Interviewer: The target is a beta-lactamase from Campylobacterota: METTMENANKAFNEERYDVSFAMFNALAKEGYTDAIYLVGRHYKEGYGVEADHEKAISIWKRASKRGSLDAQYALLEITQTTTQCCKG

The starting nanobody, numbered sequentially like the target, is: QVQLQESGGGLVQAGGSLRLSCAASGTDLSIAYVGWYRQAPGKERELVASIIGDDLTDYADSVKGRFTISRDNAKNTVYLQMNSLKPEDTAVYYCAVLTLTNPTTRERKDYWGQGTQVTVSS

Modelled complex:
């Protein structure tokens, strides 16, 4: 299967997360901003990889600097969730 | 409603410093994504620095080590300290505030300041 955004999204939608994680990582290295954002989602949710919120944030900072609005809001959303975790 | 007041721009010699301020009313900056963007003539707007919460800051590569973003929660104000300024930093600087306004729907709303001119002379 050719590594393209279309095929990576198909694997993701079919919940084949090992495949989607590998494909989005390859696309992210080629500079696809949407792929960078989606690698961050895999780390945030644990799709095909052990969940790692700090890694997700690091990756989303990269996508955000490339103009990804989705990454900017993802950074806001994960920060708000973490801030509210300590209420009884 | 939401109002953003930018200040601190002006004319400065290369190597100098400026501090930009973005004071907000109608929204709480401690729970928002606050970014400073800049746009030079003939160029696209670019993210310069951002801050979320206490510790989540980020910077464009071109300004790392020279610019510092910070927030004063008591004044509901975000600052951009700009040191070692270069002519390439000349631009209109914009404060932008991104919010999630509904805890159920997570509706996105963004607010932009009018911009403040920074001019760095040789």
């Amino acid at each position: 299967m050719e590594t393209t955004m279309e095929n990576a999204n198909k694997a993701f939608n079919e919940e084949r997360y090992d495949v989607s994680f590998a494909m989005f990582n390859a696309l992210a290295k080629e500079g696809y901003t949407d792929a960078i954002y989606l690698v961050g989602r895999h780390y945030k949710e644990g799709y095909g990889v052990e969940a790692d919120h700090e890694k997700a944030i690091s990756i989303w900072k990269r996508a955000s600097k490339r103009g990804s609005l989705d990454a900017q809001y993802a950074l806001l959303e994960i920060t708000q969730t973490t801030t509210q975790c300590c209420k009884g | 409603q939401v109002q953003l007041q930018e200040s601190g721009g002006g004319l400065v010699q290369a190597g100098g410093s400026l501090r930009l301020s973005c004071a907000a009313s109608g929204t709480d900056l401690s729970i928002a994504y606050v970014g400073w963007y800049r746009q030079a003539p003939g160029k696209e707007r670019e993210l310069v620095a951002s801050i979320i919460g206490d510790d989540l800051t980020d910077y464009a590569d071109s300004v790392k080590g020279r610019f510092t973003i910070s927030r004063d929660n008591a004044k509901n104000t975000v600052y951009l300290q700009m040191n070692s300024l270069k002519p390439e930093d000349t631009a209109v600087y914009y404060c932008a505030v991104l919010t999630l306004t509904n805890p159920t729907t997570r509706e996105r709303k963004d607010y932009w300041g009018q911009g403040t001119q920074v001019t760095v002379s040789s």

Designer: Every structure and binding outcome here is predicted from modeled complexes, not measured.

Interviewer: Suppose the binder gets the replacements Tyr33 to Phe and Leu100 to Ile. What happens to binding?

Designer: It likely improves, making this mutant our template. Phe33 gives up a hydrogen bond to target Ser64 but still packs against Gln72 and Leu76, while Ile100 keeps leucine's contacts with target Tyr73, Leu76 and Glu77. These contacts don't explain the gain.

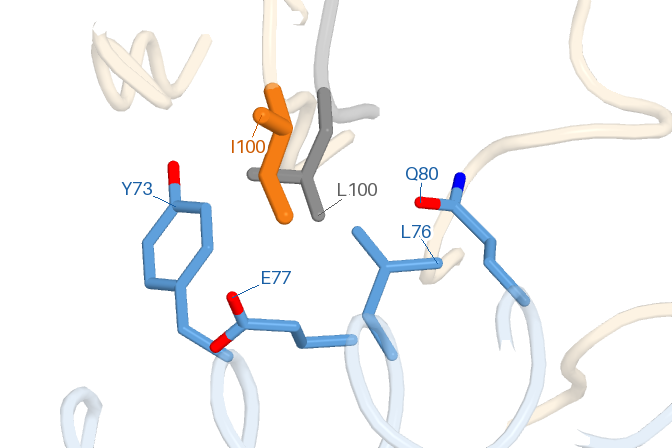
Leu100 to Ile, with the old side chain gray, the new one orange, and target Tyr73, Leu76 and Glu77 blue. In every panel, a dashed line is a polar contact in that particular model; some don't hold up in repeat predictions, and the text doesn't count them.

Interviewer: Tell me plainly whether Tyr59 to Ile with Asp110 to Thr helps or harms.

Designer: It harms predicted binding. Ile59 loses tyrosine's light touch on target Lys65, and Thr110 hydrogen-bonds to target Tyr73, as the aspartate's backbone does. Such small shifts leave the cause unclear.

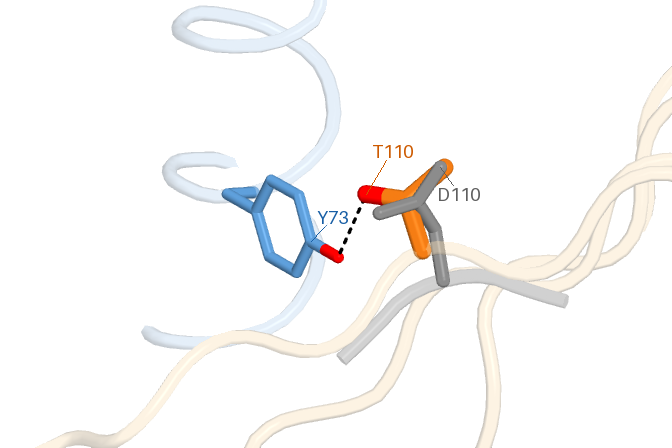
Asp110 to Thr beside target Tyr73.

Interviewer: Should I prioritize Ala32 to Leu, Phe33 to Leu and Tyr59 to Trp?

Designer: No, predicted binding falls sharply, with no reliable pose. The template's Phe33 lies against target Gln72 and Leu76, and leucine may fill that space poorly, though both other replacements add bulk near the interface.

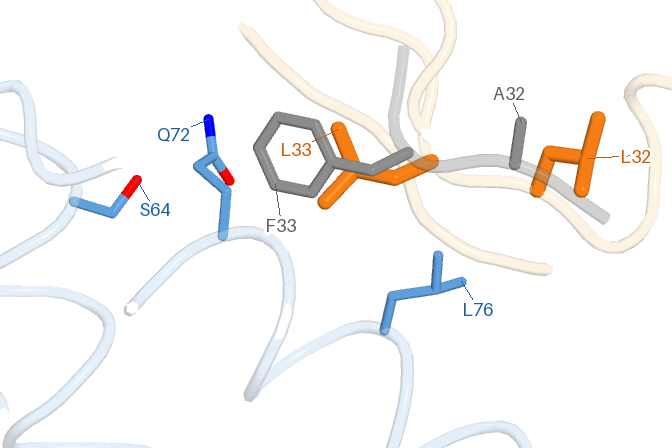
Phe33 to Leu and Ala32 to Leu near target Ser64, Gln72 and Leu76.

Interviewer: Suppose we introduce Tyr59 to Trp, Leu98 to Met and Arg106 to Met.

Designer: Binding probably weakens, and the placement becomes uncertain. Methionine cannot keep Arg106's salt bridge to target Glu77, and its flexibility may fit less snugly where Leu98 meets target Leu69, Gln72 and Tyr73.

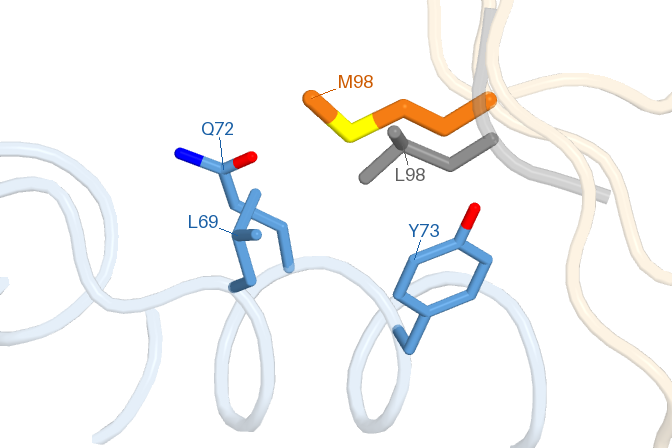
Leu98 to Met beside target Leu69, Gln72 and Tyr73.

Interviewer: Does Ile52 to Arg with Asp58 to Tyr and Leu98 to Met help or harm?

Designer: It harms greatly in the prediction, and no convincing complex emerges. Arginine brings charge to where Ile52 meets target Leu75, Leu76 and Thr79, and tyrosine cannot replace Asp58's salt bridge to target Lys65. Either could be costly.

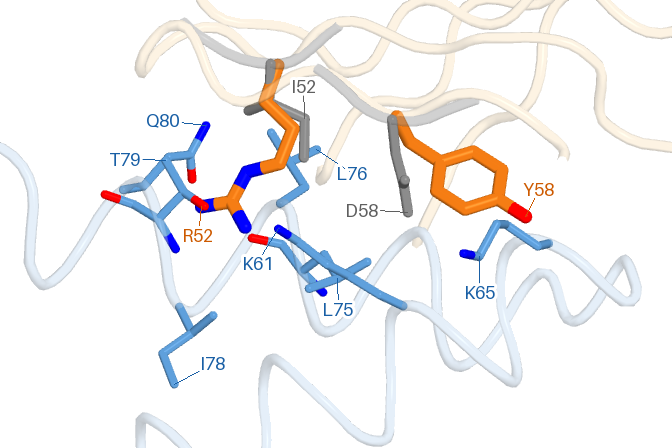
Ile52 to Arg and Asp58 to Tyr, overlaid on the template's pose near target Lys65, Leu75 and Leu76.

Interviewer: Is Asp54 to Arg with Arg108 to Phe worth prioritizing?

Designer: Yes, predicted binding rises greatly, and this becomes the template. Position 108 trades a salt bridge with target Asp70 for packing on Leu69, keeping Tyr73, so an aromatic ring seems to suit that hydrophobic patch. Arg54 only grazes target Thr83. Some packing is lost elsewhere, but the binder's Thr57 and Tyr59 gain backbone hydrogen bonds to target Lys61 and Lys65.

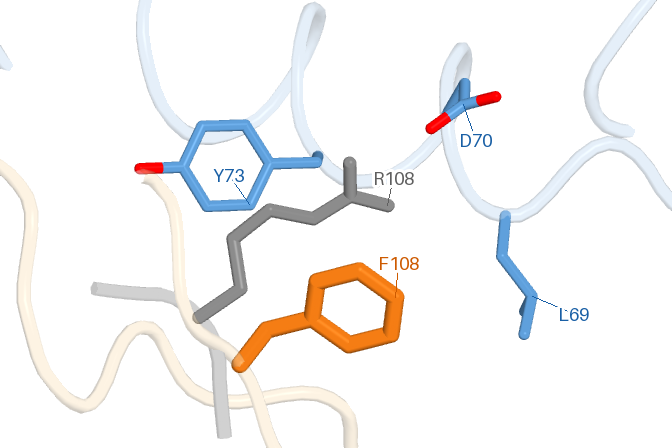
Arg108 to Phe beside target Leu69, Asp70 and Tyr73.

Interviewer: What would Gly53 to Asn and Glu107 to Leu do?

Designer: They would probably weaken binding considerably. Neither position has much target contact before or after, but the binder loses Leu47's packing and Tyr59's backbone bond at target Lys65. Perhaps the CDR2 loop needs glycine's conformational freedom.

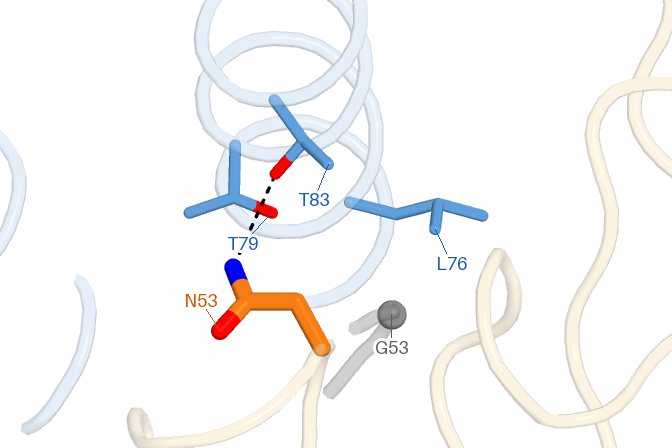
Gly53 to Asn near target Leu76, Thr79 and Thr83.

Interviewer: Plainly, does Phe33 to Trp with Ile100 to Leu help or harm?

Designer: It harms predicted binding badly, leaving no trustworthy pose. The starting binder accommodates Leu100, so I suspect tryptophan is too large where Phe33 meets target Gln72.

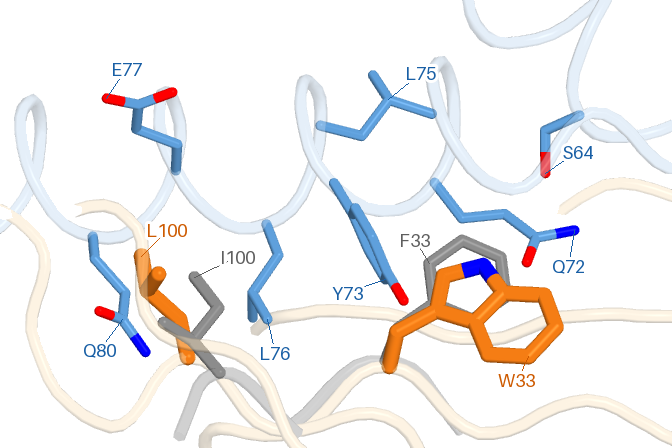
Ile100 to Leu and Phe33 to Trp near target Gln72, Tyr73 and Leu76.

Interviewer: Should I prioritize Ile52 to Val and Thr99 to Ile?

Designer: Yes, predicted binding rises, so both enter the template. Val52 keeps isoleucine's packing on target Leu75 and Leu76, and Ile99 newly brushes Leu76. The binder's Phe33 now reaches target Leu75, and its Leu98 reaches Leu69. The smaller valine may let the hydrophobic surfaces settle together.

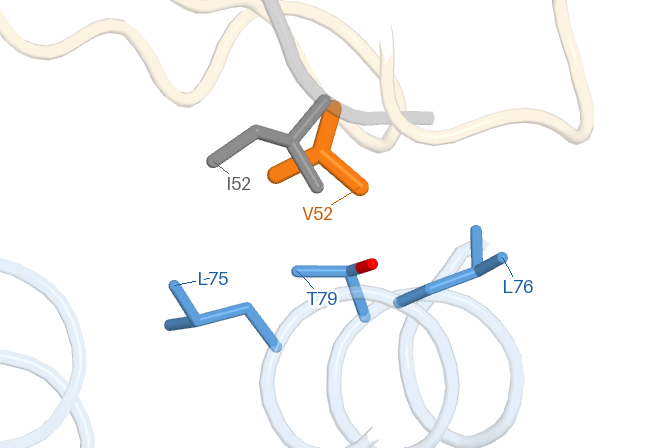
Ile52 to Val beside target Leu75, Leu76 and Thr79.

Interviewer: Suppose we try Arg54 to Asp, Leu56 to Phe and Thr104 to Ser.

Designer: Binding likely weakens a great deal. Phe56 retains target Ile57 and Thr79 but loses leucine's contact with Lys61, and the binder's Phe33 slips off target Leu75. Asp54 loses arginine's faint contact with target Lys87, while position 104 has no steady contact either way.

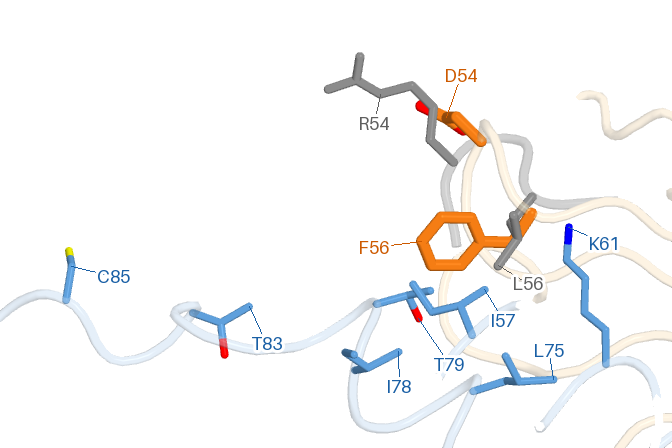
Leu56 to Phe and Arg54 to Asp near target Ile57, Lys61 and Thr79.

Interviewer: Help or harm: Arg54 to Asp, Ile99 to Ala and Glu107 to Thr?

Designer: Substantial predicted harm. All three lose marginal contacts, and the binder's Phe33, Leu98 and Ile100 release target Leu75, Leu69 and Glu77, respectively. Peripheral residues may support the central packing indirectly.

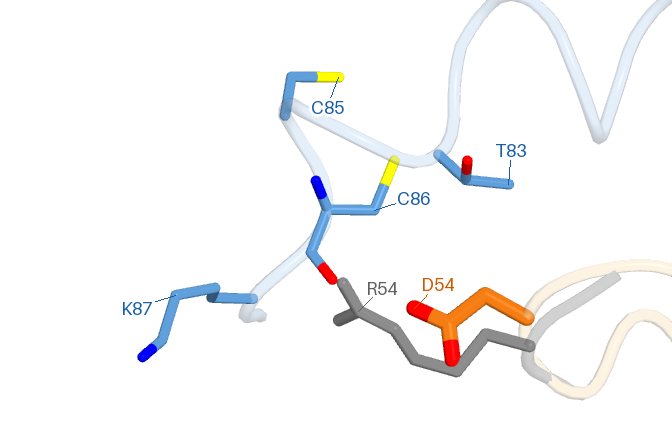
Arg54 to Asp near target Thr83 and Lys87.

Interviewer: Do Ile31 to Gly, Phe33 to Ile and Arg54 to Ser deserve priority?

Designer: No, expected binding drops steeply, and the pose is unresolved. Isoleucine may not reproduce the ring's fit against target Gln72 and Leu75. Glycine could also loosen the backbone that hydrogen-bonds to target Gln80.

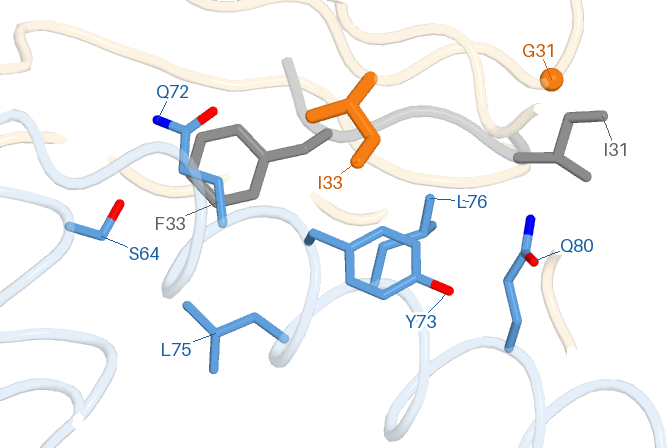
Phe33 to Ile and Ile31 to Gly near target Gln72, Leu75 and Gln80.

Interviewer: What happens with Tyr59 to Val and Ile100 to Gly?

Designer: Probably little change, so the template stands. Val59 loses the backbone bond to target Lys65, and Gly100 only skims target Tyr73 and Leu76, where isoleucine packs. The binder's Lys64 also moves away from the like-charged target Lys65, which may compensate.

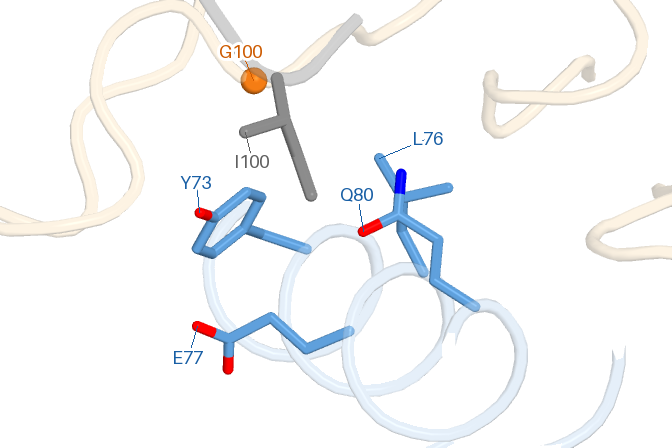
Ile100 to Gly beside target Tyr73, Leu76 and Glu77.

Interviewer: Tell me whether Phe33 to Ser with Ile100 to His helps or harms.

Designer: It harms predicted binding severely. Ser33 hydrogen-bonds to target Gln72 and His100 to Gln80, but they lose packing on Leu75 and Tyr73, respectively. The binder's Tyr37 and Thr57 also lose their hydrogen bonds. New polar contacts apparently cannot make up for this.

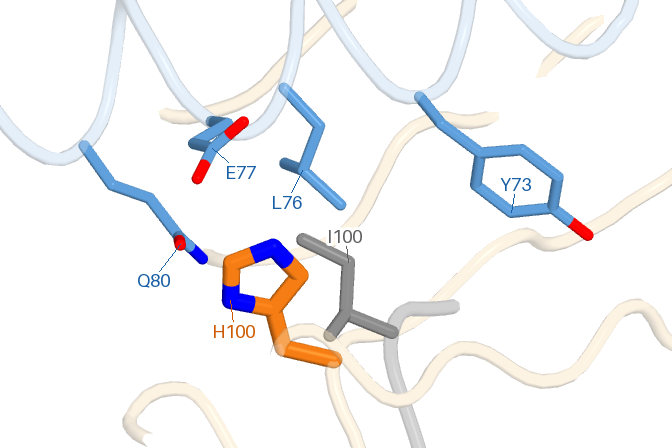
Ile100 to His near target Tyr73, Leu76 and Gln80.

Interviewer: Should I prioritize Ile31 to Lys, Ile100 to Gly and Asp110 to Gln?

Designer: Yes, predicted binding rises, and the template takes all three. Lys31 loses the backbone bond to target Gln80, and Gly100 again sheds packing, but Gln110 rests against target Leu69, which aspartate hardly reaches. A longer, uncharged side chain plausibly suits that patch, although its effect isn't isolated.

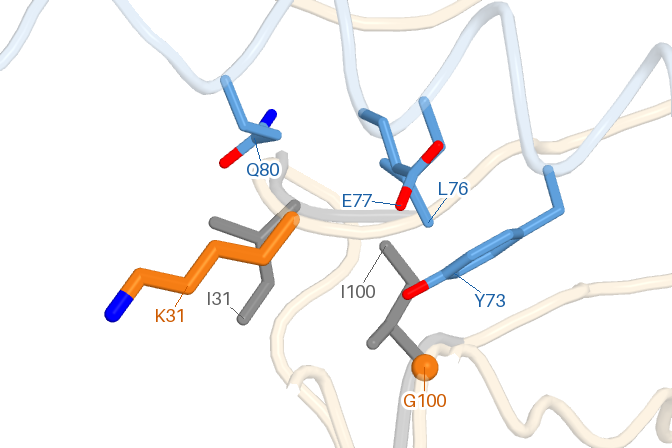
Ile100 to Gly and Ile31 to Lys near target Tyr73, Leu76 and Gln80.

Interviewer: Suppose we introduce Phe33 to Ile, Thr57 to Leu and Phe108 to Ile.

Designer: Binding would probably be far weaker, with no dependable pose. Two rings disappear, one from target Gln72 and Leu75, the other from Leu69, Asp70 and Tyr73. Branched side chains may cover those surfaces poorly.

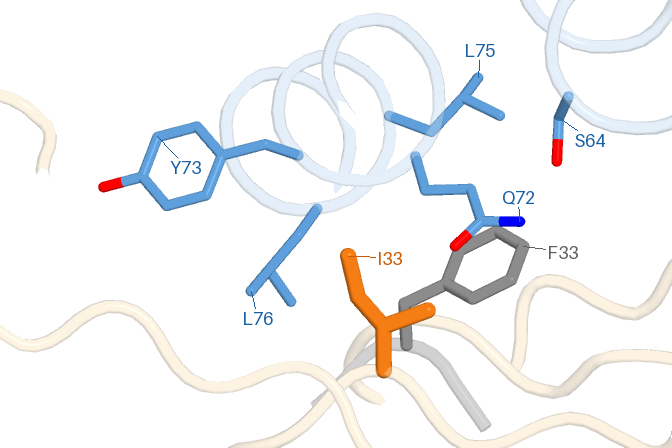
Phe33 to Ile near target Gln72, Leu75 and Leu76.

Interviewer: Do Asp58 to Ser, Leu98 to Ile and Gly100 to Val help or harm?

Designer: They harm predicted binding markedly. Ser58 loses the salt bridge to target Lys65, and Ile98 shifts from target Leu69 and Tyr73 to Gln72. Val100 gains packing on target Leu76, apparently too little to offset those losses.

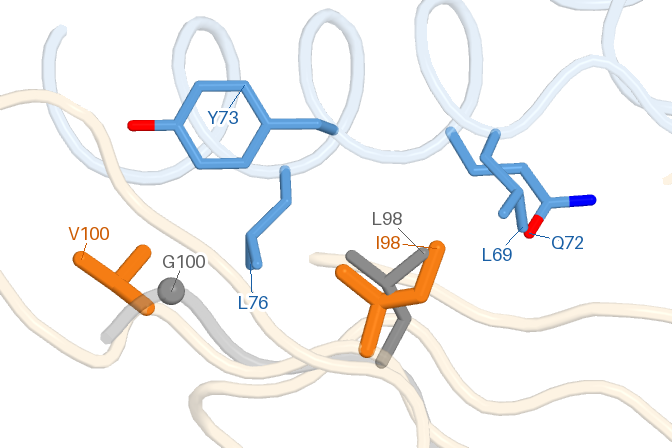
Leu98 to Ile and Gly100 to Val near target Leu69, Gln72, Tyr73 and Leu76.

Interviewer: Would you prioritize Phe33 to Trp with Asp58 to Ile?

Designer: No, predicted binding falls a long way. Trp33 keeps target Gln72 but loses Leu75. Ile58 packs on target Lys61 and Lys65 without a salt bridge. The binder's Asp61 pairs with that Lys65 instead, yet its Tyr59 loses the backbone bond there.

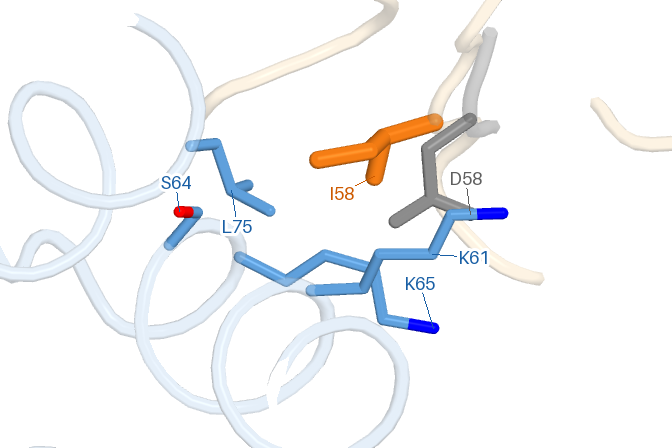
Asp58 to Ile beside target Lys61 and Lys65.

Interviewer: Which design comes out best overall?

Designer: The template carrying Lys31, Phe33, Val52, Arg54, Ile99, Gly100, Phe108 and Gln110. It has a confidently modeled interface and is predicted to bind far better than the start: QVQLQESGGGLVQAGGSLRLSCAASGTDLSKAFVGWYRQAPGKERELVASIVGRDLTDYADSVKGRFTISRDNAKNTVYLQMNSLKPEDTAVYYCAVLIGTNPTTREFKQYWGQGTQVTVSS

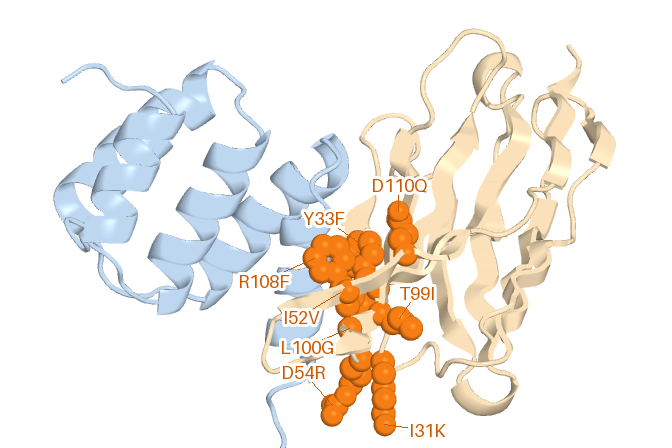
The final complex, with the target pale blue, the binder pale orange and side chains that differ from the start as orange spheres.

Interviewer: What does this target want from a binder?

Designer: The predictions favor hydrophobic packing against its helices, though replacements always come in groups, so individual roles are inferred. Binder Phe33 and a compact Val52 cover target Leu75, with Phe33 and hydrogen-bonding Tyr37 also engaging Gln72. Binder Leu98 and Phe108 cover target Leu69 and Tyr73, with Gln110 joining at Leu69, while binder Leu56 meets target Ile57, Lys61 and Thr79.

They also favor an acidic Asp58 against target Lys65, a basic Arg106 against target Glu77, and backbone hydrogen bonds from binder positions 57 and 59 to target Lys61 and Lys65. Position 100 can do without a side chain. They argue against swapping the binder's Phe33 for tryptophan, serine or an aliphatic residue, putting charge at 52, or neutralizing Asp58. Gly53 and Arg54 also look worth keeping, despite how little they touch the target.